Researcher: This site on a Bacteroidales serine acetyltransferase is mostly loop, with hydrophobic side chains lying among charged ones. How can a 94-residue minibinder cover the greasy parts while keeping the polar groups satisfied?

The target sequence is: MLRKLKKRYHIELGCREIGPYLRLPHPYGIIIAAKSIGENVMIGQYVTLGGNNCKERQGSNGEPIHTPVIGNNCQISTGSVVAGPITIGNNVVIGANSTITKDIPSGTLLYNSTGVSRHSYIVPGWKGAFHPV

The starting binder, our first baseline, is: DDSPSSRRRILVVRLPNGVRLVLRFAPDGRPILVQFGGPPDDEAERARLRADHDALNAAANRLSAAGASRSEIRAALRALAEKLGLEASVEDVD

Modeller: Each variant is compared with the baseline, the best design so far. All structures and binding outcomes here are computed predictions, not measurements.

Researcher: What about binder Gly38 to Glu? This loop glycine only grazes target Pro25.

Modeller: It is predicted to be deleterious. The variant cannot be placed reliably on the target, so contacts offer no explanation.

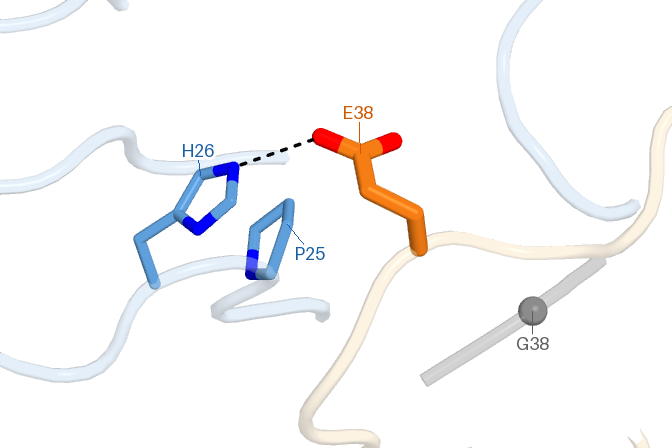
Binder Gly38 to Glu near target Pro25 and His26, with the old residue gray, the new orange and the target blue. Here and below, any dashes link polar atoms that lie close in one sampled model; only those that persist from model to model count as bonds in the text.

Researcher: And Pro27 to His with His53 to Val? The binder's loop proline rests on target Leu13, and its second-helix histidine on target Tyr21.

Modeller: The pair is predicted to be neutral and is not kept. In a shifted pose, His27 meets target Arg16, Val53 still touches Tyr21, and binder Ile10 reaches target Leu2.

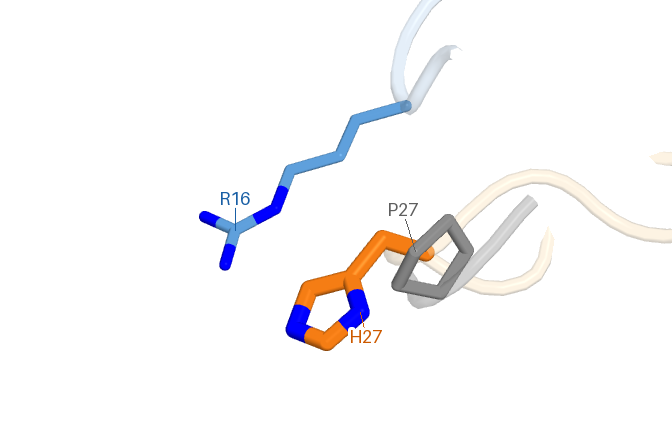
Binder Pro27 to His beside target Arg16.

Researcher: Binder loop residues Pro40 and Asp94 have no consistent target contact. What of Pro40 to Met with Asp94 to Glu?

Modeller: That variant underperforms in silico. Its pose is uncertain, and neither change can be blamed alone.

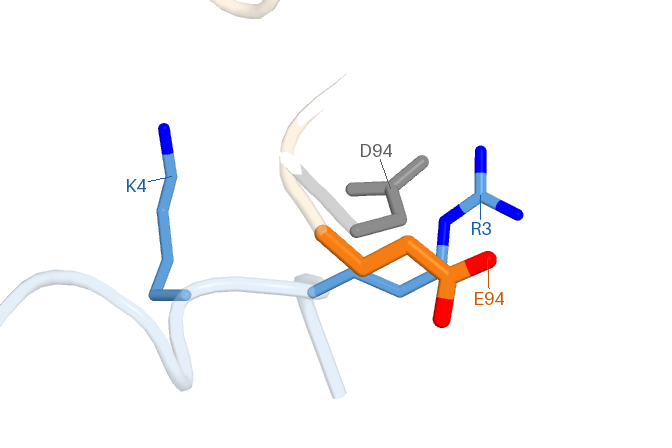
Binder Asp94 to Glu, overlaid on the baseline pose near target Arg3 and Lys4.

Researcher: In the binder's second strand, Phe25 brushes target Leu13. How does Phe25 to Trp fare?

Modeller: The prediction is about level, so the baseline stays. The larger ring finds no lasting partner, although binder Pro27 gains contact with target Arg16.

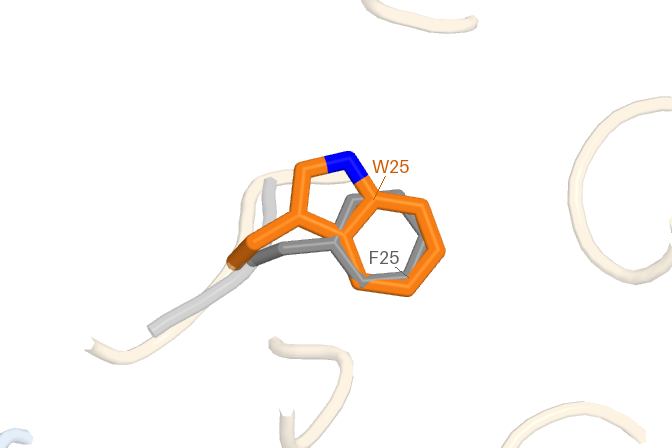
Binder Phe25 to Trp, with no target residue close enough to show.

Researcher: What about Ala44 to Glu with Arg46 to Tyr? Both sit in the binder's second helix without engaging the target.

Modeller: Together they are predicted to be neutral and are dropped. Neither new side chain engages it either, though binder Val93 picks up target His10.

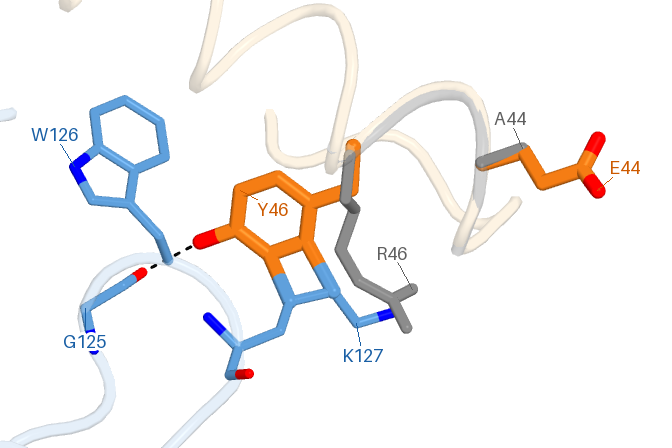
Binder Ala44 to Glu and Arg46 to Tyr near target Gly125, Trp126 and Lys127.

Researcher: And Arg8 to Asp, in the binder's first helix, where arginine has no regular target partner?

Modeller: Predicted binding hardly moves, and Arg8 stays. Aspartate also lacks a partner, which may be why the charge reversal is tolerated.

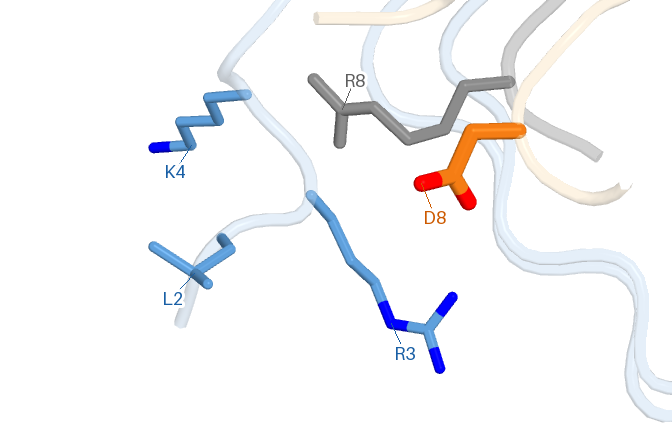
Binder Arg8 to Asp near target Leu2, Arg3 and Lys4.

Researcher: Binder His53 lies against target Tyr21. What does His53 to Tyr do?

Modeller: It gives a better predicted binder and becomes the baseline. The pose shifts, and Tyr53 both packs against Tyr21 and hydrogen-bonds to its backbone. Combining a ring with a far-reaching hydroxyl plausibly suits this loop.

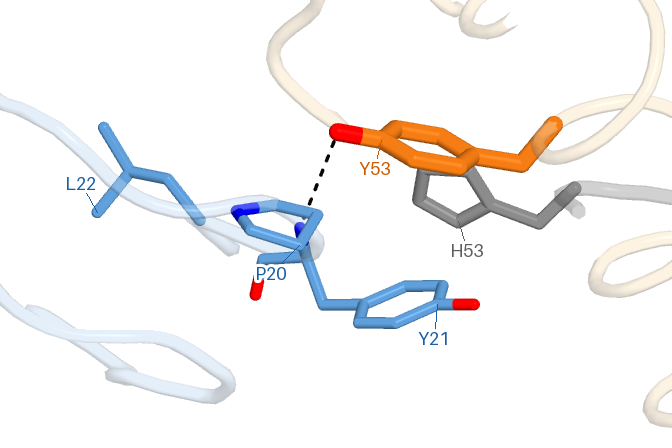
Binder His53 to Tyr beside target Pro20, Tyr21 and Leu22.

Researcher: In this baseline, binder loop residue Val93 makes no persistent contact. What about Val93 to Leu?

Modeller: Leucine outperforms valine in silico and is carried forward. It lies against target Tyr9 and His10, suggesting that its extra length brings hydrophobic surface within reach of those rings.

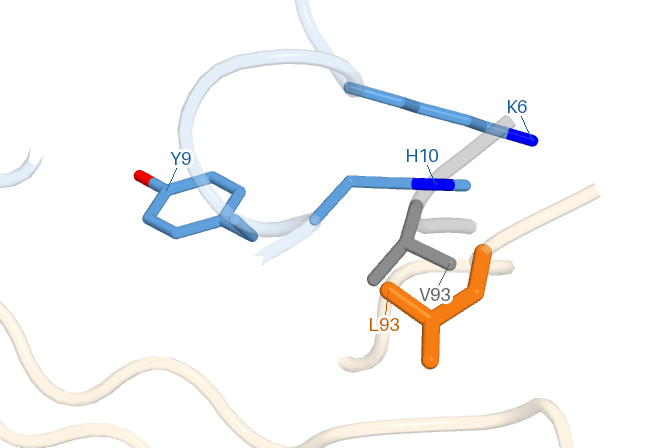
Binder Val93 to Leu near target Lys6, Tyr9 and His10.

Researcher: Binder Pro39, in a loop, leans on target Phe130. What of Pro39 to Thr?

Modeller: This variant is predicted to bind much more tightly and takes over as baseline. Thr39 only skims target Arg23 and Ala129, so contacts do not explain the gain. Removing proline's backbone constraint may help the loop settle.

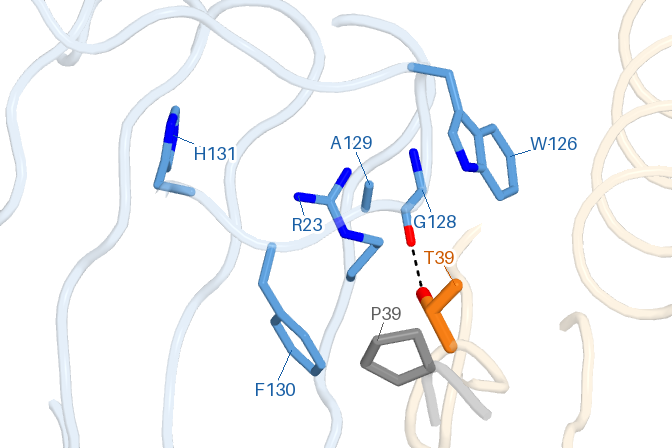
Binder Pro39 to Thr near target Arg23, Ala129 and Phe130.

Researcher: And Val22 to Trp? This valine in the binder's second strand packs against target Tyr9.

Modeller: It is far inferior by the score. Trp22 makes only glancing contact with target Tyr9 and Ile11, the pose moves, and binder Ile10, Val12 and Arg20 all lose Tyr9. The indole is probably too bulky to fit.

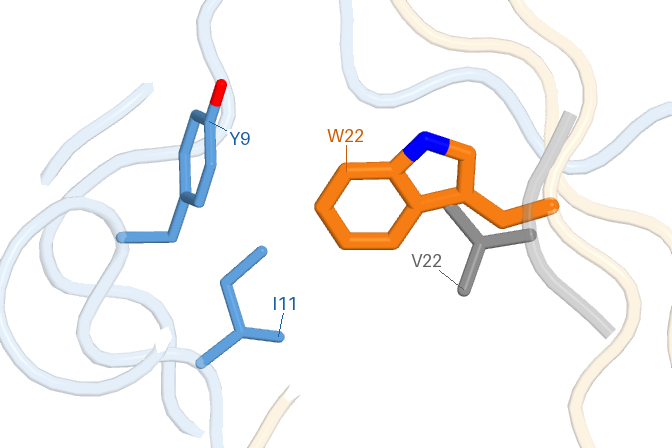
Binder Val22 to Trp beside target Tyr9 and Ile11.

Researcher: Arg14, in the binder's first strand, just grazes target Tyr9. What about Arg14 to Ala?

Modeller: The change is predicted to be neutral and is not adopted. Alanine loses that touch, which seems dispensable, while binder Arg50 gains contact with target Pro132.

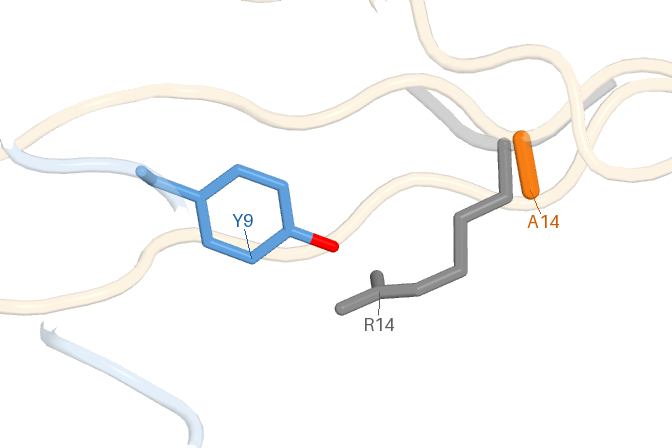
Binder Arg14 to Ala near target Tyr9.

Researcher: Binder Arg46 still has no settled target contact. How does Arg46 to Met fare?

Modeller: It underperforms in silico, even though Met46 and binder Arg50 both now touch target Phe130. The added contacts do not account for the decline.

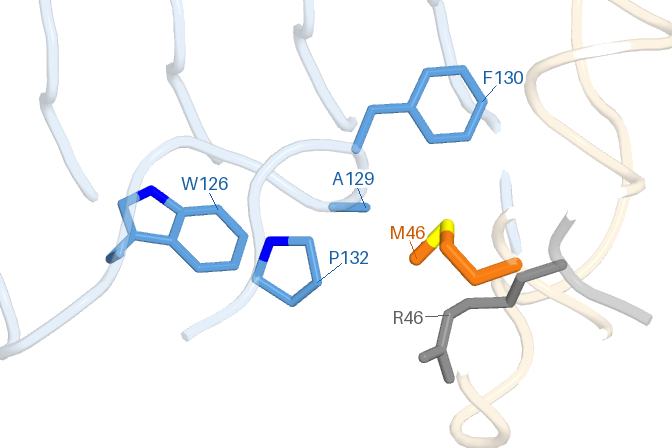
Binder Arg46 to Met near target Trp126, Phe130 and Pro132.

Researcher: In the binder's third strand, Gln35 makes backbone hydrogen bonds with target Leu22 and Leu24 and rests on Arg23. What of Gln35 to Trp?

Modeller: The result is a poorer predicted binder. Those contacts survive, and Trp35 and binder Arg50 add target Phe130. Perhaps a slimmer, polar side chain is a better neighbour for the charged Arg23.

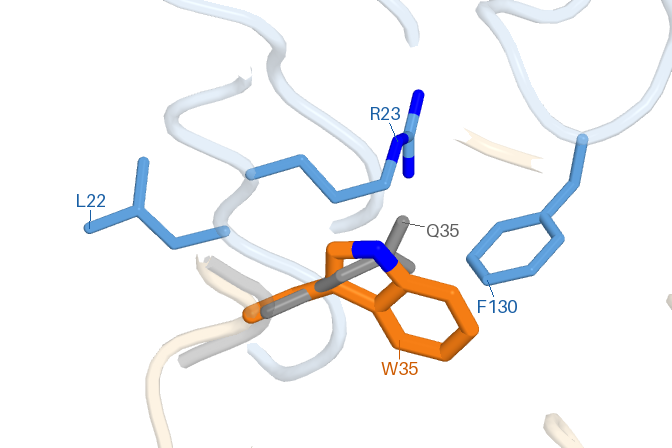
Binder Gln35 to Trp beside target Leu22, Arg23 and Phe130.

Researcher: What about binder Thr39 to Ile, where threonine lightly touches target Arg23 and Ala129?

Modeller: That variant is predicted to bind much more weakly. Ile39 packs against Arg23, and binder Gly37 gains a backbone hydrogen bond to target Pro25. Since proline and isoleucine both trail threonine, backbone freedom alone seems insufficient, and small size or polarity may matter.

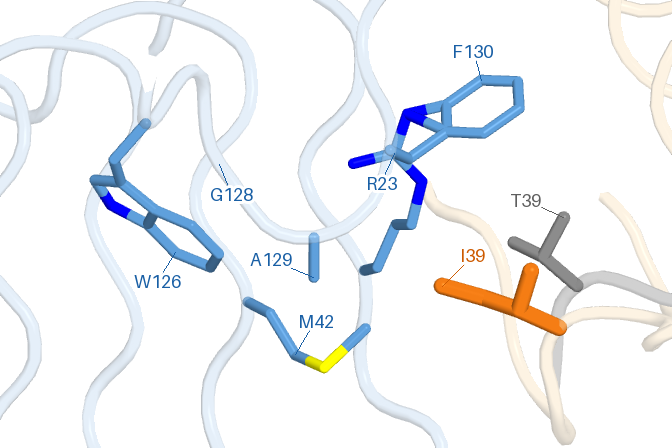
Binder Thr39 to Ile near target Arg23, Met42 and Ala129.

Researcher: And Arg30 to Lys with Tyr53 to Ile? Binder Arg30, in the third strand, hydrogen-bonds to the target backbone at Arg16, as Tyr53 does at Tyr21.

Modeller: The pair is predicted to be strongly deleterious. Lys30 has no stable contact, and Ile53 keeps only the packing against Tyr21. The lost hydrogen bonds are a likely cause, but their shares cannot be separated.

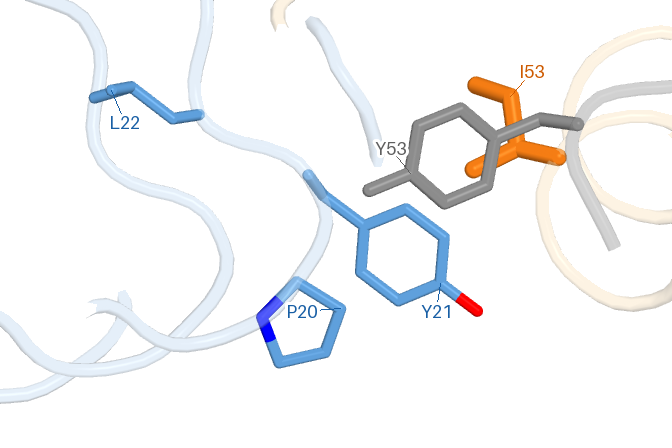
Binder Tyr53 to Ile beside target Pro20, Tyr21 and Leu22.

Researcher: What does binder Arg46 to Tyr do alone, replacing the unengaged arginine in this baseline?

Modeller: Here it is inferior by the score. The pose shifts, binder Tyr46 and Gln35 engage target Tyr21, and binder Asp54 loses its hydrogen bond to that residue. This rearrangement may be the cost. The earlier neutral result involved another baseline and a companion change, so context seems to matter.

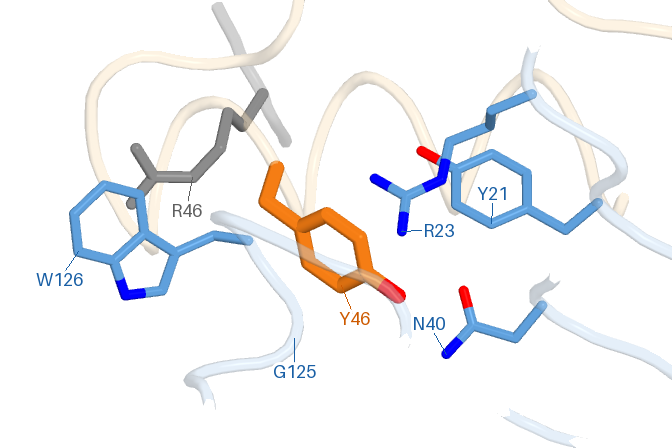
Binder Arg46 to Tyr near target Tyr21, Arg23 and Trp126.

Researcher: In the binder's second strand, Arg24 hydrogen-bonds to the backbone of target Ile11 and lies on Leu13, while Ala26 brushes target Arg16. What about Arg24 to Met with Ala26 to Thr?

Modeller: The pair outperforms the baseline in silico and is kept. Met24 retains Leu13, Thr26 packs against Arg16, and binder Arg8 now bonds to the Ile11 backbone. Binder Pro27 gains target Gly14 and binder Ile32 gains Leu13, while binder Ile10, Val12 and Arg20 stop packing against target Tyr9. Closer coverage from Leu13 to Arg16 may outweigh that loss, though neither change can take the credit alone.

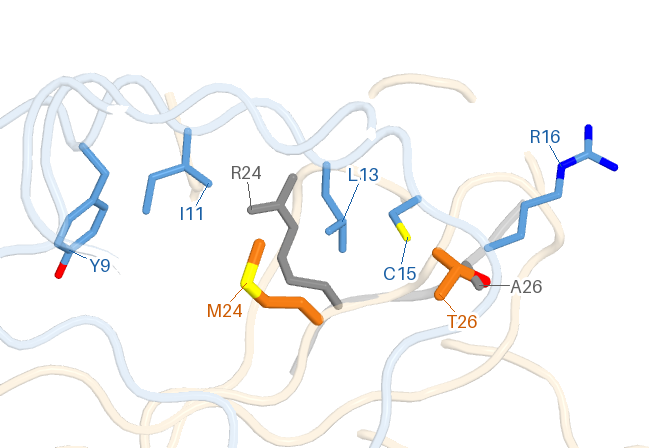
Binder Arg24 to Met and Ala26 to Thr near target Ile11, Leu13 and Arg16.

Researcher: Which design ranks highest overall?

Modeller: The one carrying His53 to Tyr, Val93 to Leu, Pro39 to Thr, Arg24 to Met and Ala26 to Thr. It is a far better predicted binder than the start, with a confidently modelled interface.

Its sequence is: DDSPSSRRRILVVRLPNGVRLVLMFTPDGRPILVQFGGTPDDEAERARLRADYDALNAAANRLSAAGASRSEIRAALRALAEKLGLEASVEDLD

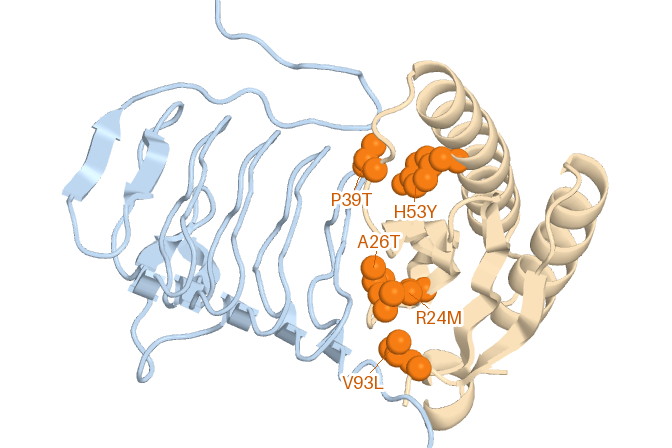
The final complex, with the target pale blue, the binder pale orange and the changed side chains as orange spheres.

Researcher: So what does this target want from a binder?

Modeller: The predictions favor backbone pairing of binder Gln35 and Gly37 with the target's Leu22 to Leu24 stretch. Hydrophobic binder residues flank it: Met24, Ile32, Val34 and Phe36 cover target Leu13, Ile18, Leu22 and Leu24. Around them, binder Arg8 and Arg30 bond to the target backbone, Thr26 meets target Arg16, and binder Arg50, Tyr53 and Asp54 hydrogen-bond with target Tyr21.

On the binder, they also favor small, polar threonine at 39 and leucine at 93, although neither is a steady contact in the final model. They disfavor tryptophan at 22 or 35, glutamate at 38, isoleucine at 39, methionine or tyrosine at 46 once Thr39 is in place, and giving up the hydrogen bonds at 30 and 53 together. Extra hydrophobic contact alone does not reliably improve predicted binding.